Our target was an acylphosphatase from Chlamydiota, a small enzyme that hydrolyses acyl phosphates. The site was a patch of its surface where a helix, neighbouring strands, several loops and the end of the chain come together.

Here is the target's sequence: MKEIIQLHAVFKGNVQGVFFRQHIKEYAEKLNVKGYVKNLKNGSVEMIAISDKQTLQTLLDQIIKKPGQGSISNIEKNYSKQNLKKFENFEILY

And here is the starting design, a minibinder of 66 residues: NEDDEEGEDGYTKKERREMKERDRVRLLMMKNLKREVAEKGLPLSHSQMLAIVTRATAAWAKANLQ

Co-folded model of the target and the binder:
Amino acid sequence: MKEIIQLHAVFKGNVQGVFFRQHIKEYAEKLNVKGYVKNLKNGSVEMIAISDKQTLQTLLDQIIKKPGQGSISNIEKNYSKQNLKKFENFEILY
Amino acid sequence: NEDDEEGEDGYTKKERREMKERDRVRLLMMKNLKREVAEKGLPLSHSQMLAIVTRATAAWAKANLQ
Repeated sequence: MKEIIQLHAVFKGNVQGVFFRQHIKEYAEKLNVKGYVKNLKNGSVEMIAISDKQTLQTLLDQIIKKPGQGSISNIEKNYSKQNLKKFENFEILY
Repeated sequence: NEDDEEGEDGYTKKERREMKERDRVRLLMMKNLKREVAEKGLPLSHSQMLAIVTRATAAWAKANLQ
């Protein structure tokens, strides 16, 4: 049985105003990953993604390799197995 | 004054509503511009289209969100 976990990622760089959240949503939907992306006031983008670890690693790799018109300077990542939030889909939150 | 209350992320309810509407307009403008570029064979790169949409969205927001 694949274990479901949470990835909390904060993307830094030129990531707002360049359709970066929309790109992440498209990748997550293709992988059936649930969660959200959200712009933060400091100019970064927050992602919460819920799936098995291999799928989450695939998602993150796709975002890094093809960030669209944005550019990623740094990613803060944290994996968690406890207190997982439940999501029905993958959404852009405001 | 619910519109002025800050949430956990430091944005007010009004600010979140305006960000959502700005995104909706930006996405619609980009979709429409991409369609026109494809239909007419316009020589615009993706980055040129992004610049056009960004400027148009800012003008729309100034006219509609104040």

All the structures and binding effects that follow came from computation, not from measurement.

At the start, the binder met the target with a loop and two helices. In the loop, Asp9, Gly10 and Tyr11 lay along the target's Lys38 and Lys41. The first helix ran past the target's Tyr94, Arg21, Gln22 and Phe19, and the second reached its Val18, Phe19 and Gln69. Each variant was made from, and ranked against, the best design so far, which I'll call the baseline.

Let's begin in the binder's first helix with R16E, which seemed, in the prediction, to diminish affinity. Arg16 had rested against the target's Tyr94, and with glutamate there the binder could not be placed reliably. A shorter, negative side chain may have been a poor partner for that ring.

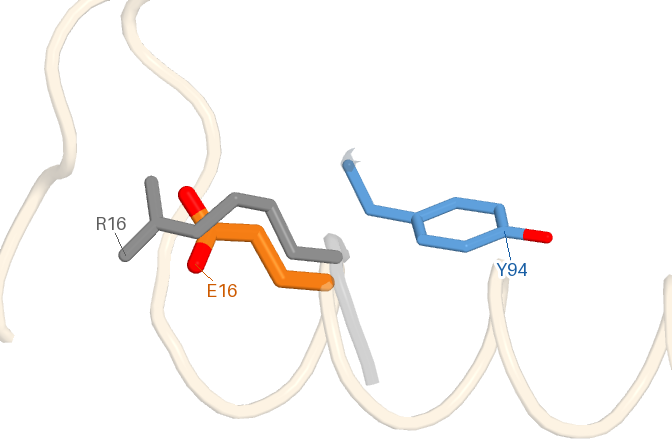
R16E beside the target's Tyr94, with the old side chain in gray, the new one in orange and the target in blue. Only one of the repeated predictions is pictured each time, with dashes for its possible hydrogen bonds; some don't hold up in repeat predictions, and the text doesn't count them.

Grafting R16E and L27K together onto the baseline loosened its predicted grip. Besides the Arg16 contact, this changed the binder's Leu27, which had leaned on the target's Phe19 and Gln22. No convincing complex emerged, but since R16E had already lost by itself, we can't say what the lysine contributed.

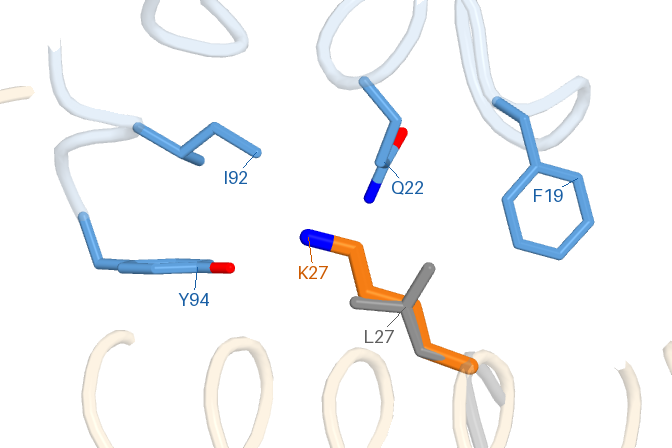
L27K, laid onto the earlier design's pose, near the target's Phe19, Gln22, Ile92 and Tyr94.

For K20Y, also in the first helix, the computed verdict was weaker binding than the baseline. Lys20 had also lain against the target's Tyr94. You might imagine two tyrosines stacking, but the binder's placement became uncertain, perhaps because a flexible chain fitted there better than a rigid ring.

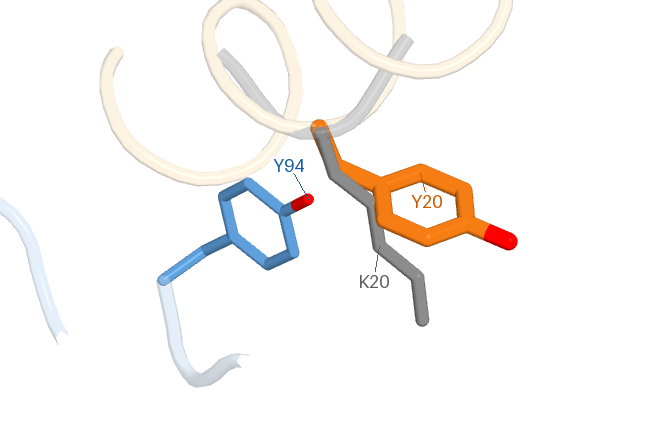
K20Y and the target's Tyr94.

Were the binder to carry Y11E in its loop, its affinity was expected to fall. Tyr11 had pressed against the target's Lys41 and hydrogen-bonded to its backbone. Although glutamate could in principle pair with lysine, the variant found no dependable pose, which suggests that the ring's broad surface mattered more than an opposite charge.

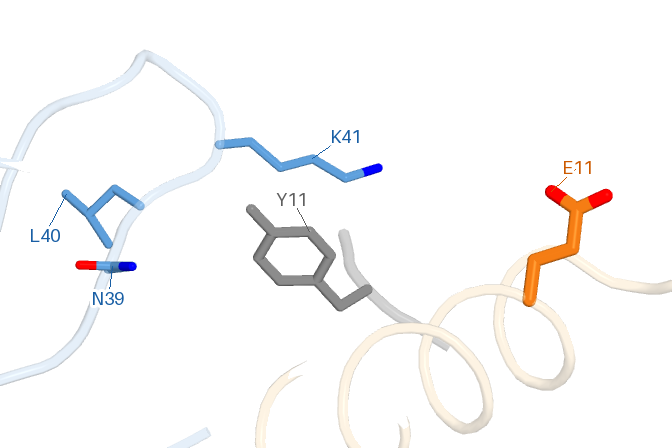
Y11E, superposed on the earlier design's pose, with the target's Asn39, Leu40 and Lys41.

The predicted effect of D23N with L27H, both in the first helix, was unfavorable for binding. Asp23 had formed a salt bridge with the target's Arg21 while touching and hydrogen-bonding to its Tyr94. This variant removed that charge and put a more polar residue by the target's Phe19. Either could explain why it had no clear binding position.

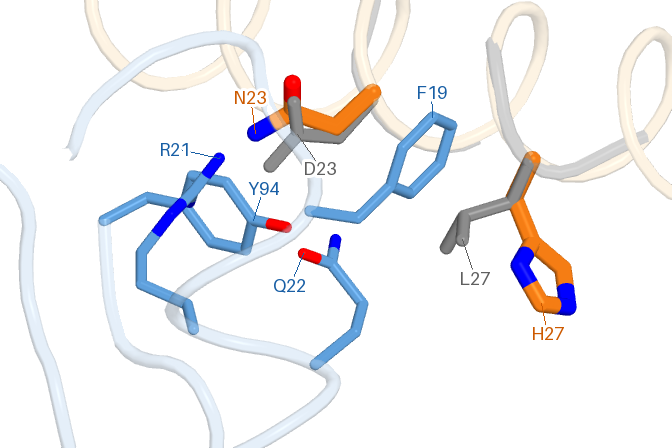
D23N and L27H, laid onto the earlier design's pose, among the target's Phe19, Arg21, Gln22 and Tyr94.

By the model's reckoning, D23N alone was a weaker binder than the baseline, again without a trustworthy pose. Asparagine is about the size of aspartate and can still form hydrogen bonds, but it has no charge. The salt bridge to the target's Arg21 was therefore the likeliest loss.

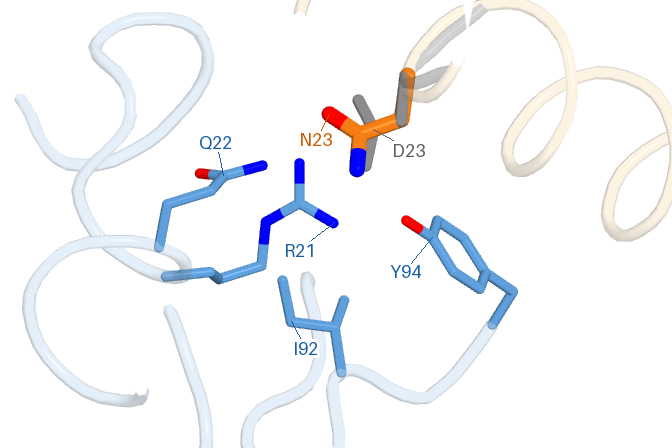
D23N, overlaid on the earlier design's pose, with the target's Arg21, Gln22, Ile92 and Tyr94.

L27F seemed to leave the predicted affinity about intact. Leucine had touched the target's Phe19 and Gln22, whereas phenylalanine touched Phe19 and Ile92. That looked like an even trade, and the starting design remained the baseline.

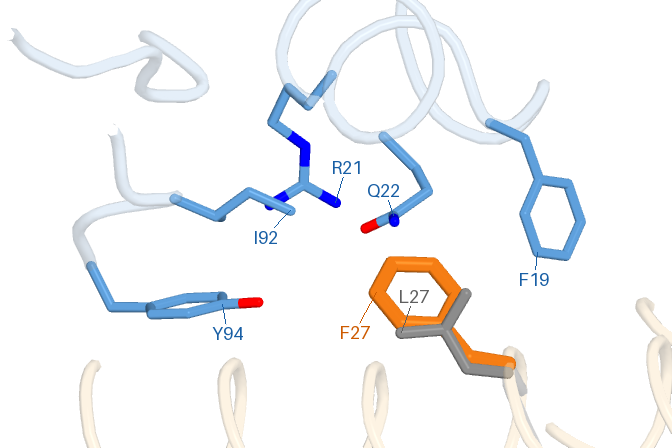
L27F among the target's Phe19, Arg21, Gln22, Ile92 and Tyr94.

Putting K20T onto the baseline weakened its modelled hold on the target, and no reliable arrangement was found. Threonine is short, branched and a poor helix former, so it probably could not replace the long lysine chain against the target's Tyr94. Neither a ring nor a small side chain had matched Lys20.

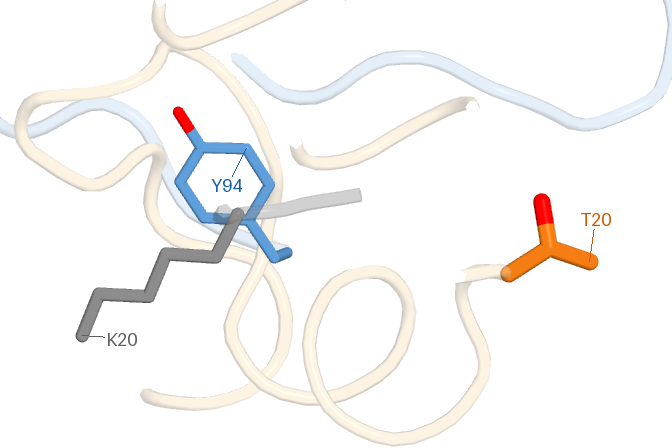
K20T, laid onto the earlier design's pose, beside the target's Tyr94.

For R26H with L50E, one mutation in each helix, the computed call was improved binding. Arg26 had lain on the target's Phe19, but with its positive charge close to the target's Arg21. Histidine kept the contact without that repulsion. Leu50 had touched the target's Val18, Phe19 and Gln69, and glutamate gave up Val18 while adding a hydrogen bond to the target's His23.

Elsewhere, the binder's Tyr11 gained packing and a backbone hydrogen bond with the target's Leu40, its Glu15 formed a salt bridge with Lys41, and its His46 left Gln69. With so much changing together, neither mutation can take the credit alone. Both were carried into the new baseline.

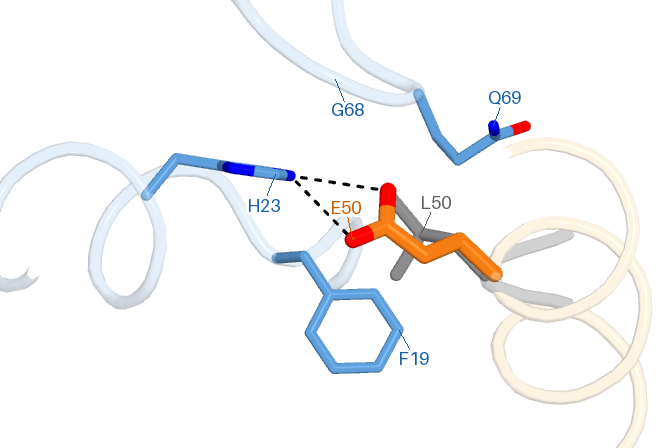
L50E, with the old binder laid onto the new pose, near the target's Phe19, His23, Gly68 and Gln69.

If that baseline also carried M30V and S47N, its affinity was predicted to drop. In the first helix, valine still touched the target's Phe19, as methionine had. In the second, Ser47 had hydrogen-bonded to the target's Gln69 through both backbone and side chain, while asparagine only grazed it. Those lost bonds were a plausible cause, though the mutations were never tried separately.

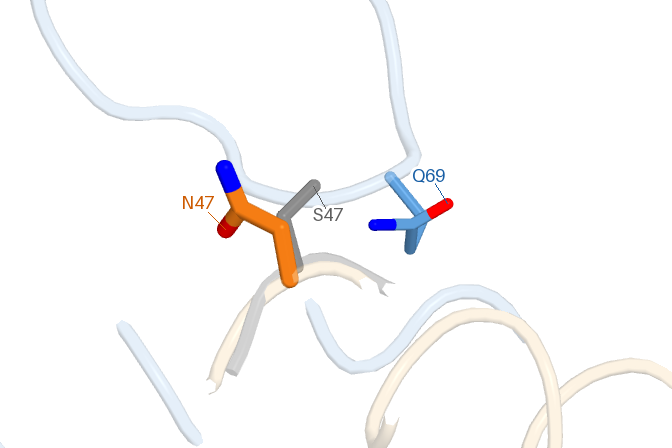
S47N and the target's Gln69.

The computed effect of E50F was strongly unfavorable. Glu50 had fitted against the target's Phe19 and Gln69 while hydrogen-bonding to His23, and the phenylalanine variant could not be docked with any certainty. The ring cannot make that bond, and it may also have been too bulky.

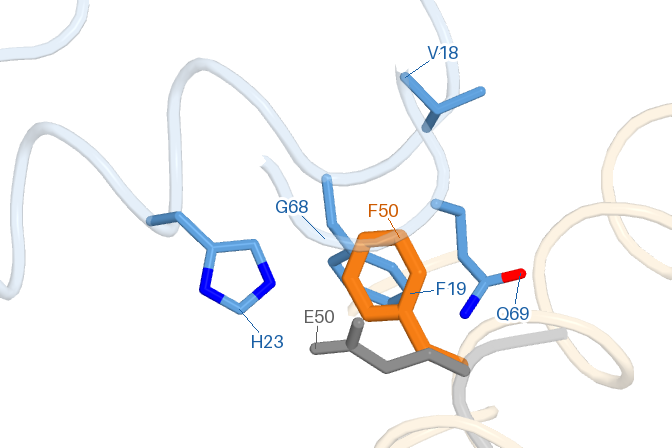
E50F, superposed on the earlier design's pose, with the target's Val18, Phe19, His23, Gly68 and Gln69.

As the model saw it, the L27Y variant bound more weakly than the baseline. By now Leu27 only brushed the target's Phe19 and Gln22, and tyrosine made no consistent contact at all. So small a loss hardly explains the result. Phenylalanine had been tolerated, so the hydroxyl may have been awkward, but that comparison involved a different baseline.

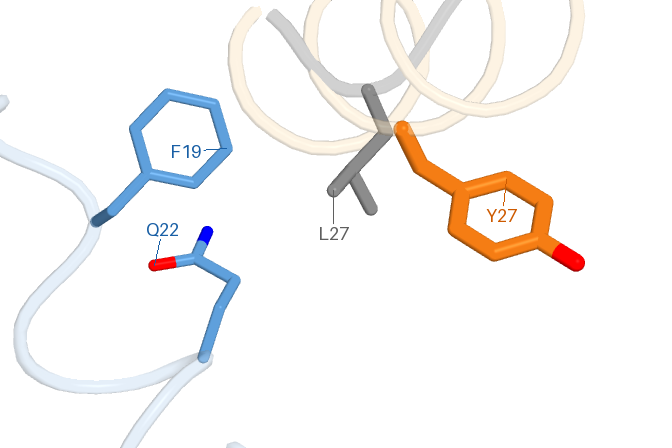
L27Y near the target's Phe19 and Gln22.

M30F appeared to lower the computed affinity. Phenylalanine kept methionine's contact with the target's Phe19, and the binder even gained packing from Tyr11 to the target's Asn39 and from Glu50 to its His23. The contacts don't account for this outcome, and Met30 stayed.

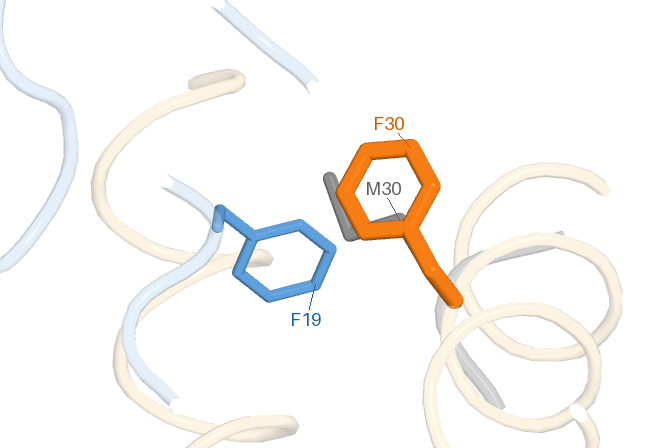
M30F beside the target's Phe19.

Grafting E50W onto the baseline greatly loosened its predicted grip. Glutamate's contacts with the target's Phe19, His23 and Gln69 gave way to a complex with no well-defined pose. As with phenylalanine, a large aromatic group apparently did not suit this partly polar spot.

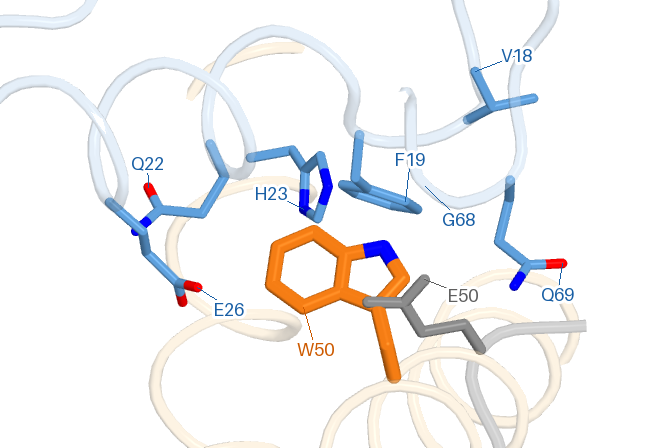
E50W among target residues including Val18, Phe19, Gln22, His23 and Gln69.

For R16W, the prediction was binding far weaker than the baseline's. Arg16, despite sitting near the target's positive Lys38, had lain along Tyr94 and by this stage also hydrogen-bonded to its backbone. Tryptophan left the binder without a credible placement. Taken with R16E, this suggested that the position needed arginine's combination of reach, flexibility and hydrogen-bond donors.

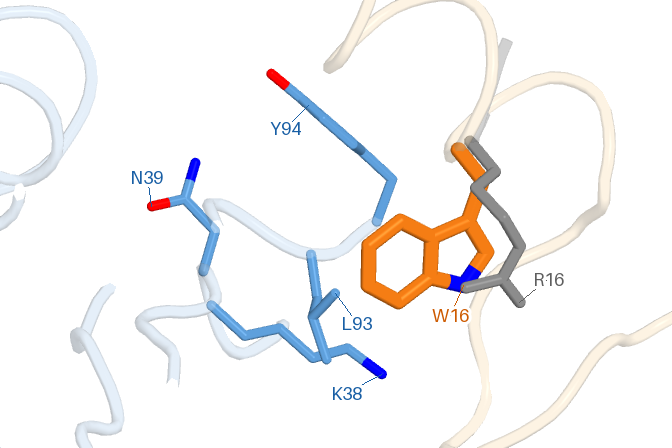
R16W, laid onto the earlier design's pose, with the target's Lys38, Asn39, Leu93 and Tyr94.

Were the binder to carry Y11W, its affinity was expected to rise. Tyrosine had covered the target's Leu40 and Lys41 and hydrogen-bonded to their backbone. Tryptophan spread across Asn39 as well, and bonded to the backbone there instead. The binder's Met19 also reached Asn39, while its Met30 left the target's Phe19, and hydrogen bonds from Gly10 to Lys41 and from the Ser47 side chain to Gln69 dropped away. The larger ring's fit along the strand probably outweighed those losses, and Y11W joined the baseline.

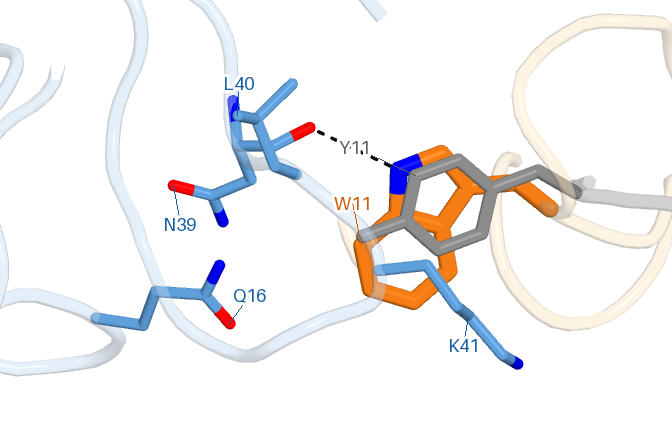
Y11W with the target's Gln16, Asn39, Leu40 and Lys41.

The modelled effect of H26E was favorable for binding. Like histidine, glutamate lay against the target's Phe19, and it added a hydrogen bond to Gln22. Meanwhile the binder's Glu50 settled against the target's His23, and its Met19 lost touch with Asn39. Position 26 had now gone from positive through largely neutral to negative, which plausibly suited the target's nearby Arg21, although no salt bridge appeared between them. This mutation was kept too.

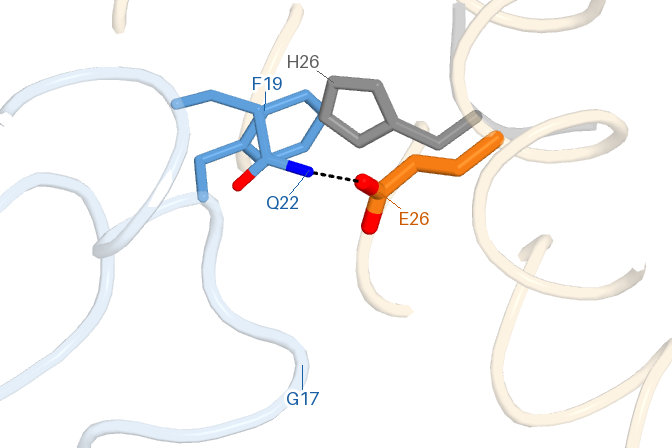
H26E near the target's Gly17, Phe19 and Gln22.

By the model's reckoning, the E50N variant was a far weaker binder than that baseline. Asparagine kept the hydrogen bond to the target's His23 but lost the packing against Phe19, His23 and Gln69. The binder's Val53 also came off Phe19, although Met30 returned to it. The hydrogen bond alone was apparently not enough, and glutamate's length, its charge or both seemed to matter.

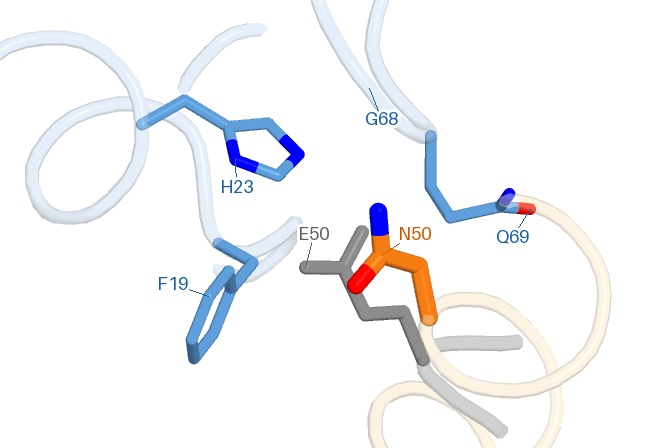
E50N with the target's Phe19, His23, Gly68 and Gln69.

So the best design in the series differed from the start by Y11W, R26E and L50E, and its predicted binding ranked far above the starting design's.

Here is its sequence: NEDDEEGEDGWTKKERREMKERDRVELLMMKNLKREVAEKGLPLSHSQMEAIVTRATAAWAKANLQ

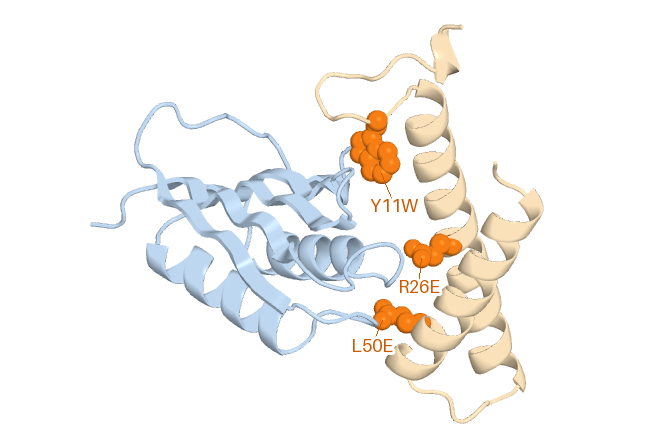
The whole final complex, with the target in pale blue, the binder in pale orange and the side chains of Y11W, R26E and L50E as orange spheres.

What, then, did this target want from a binder? Along its stretch from Lys38 to Lys41, the predictions favored a large aromatic residue able to hydrogen-bond to the backbone, best supplied by the binder's Trp11, with Asp9 and Glu15 pairing with the lysines. Around the target's Tyr94, they favored the long, flexible chains of Arg16 and Lys20, with Met19 alongside, and a negative charge at binder position 23 to meet the target's Arg21.

Around the target's Phe19, they favored glutamates at binder positions 26 and 50, long enough to lie against the ring while hydrogen-bonding to the target's Gln22 and His23, respectively. In the final model, the binder's Val53 added packing on that ring, and its small, polar Ser47 bonded to the target's Gln69.

The predictions argued against an acid at binder position 11 or 16, against neutralizing Asp23, and against shortening Lys20 or Glu50. They also argued against adding rings simply because the target displayed them. Aromatic replacements lost at positions 16, 20, 30 and 50, and at best broke even at 27. The larger ring they favored was at position 11, where it could lie along the target's strand.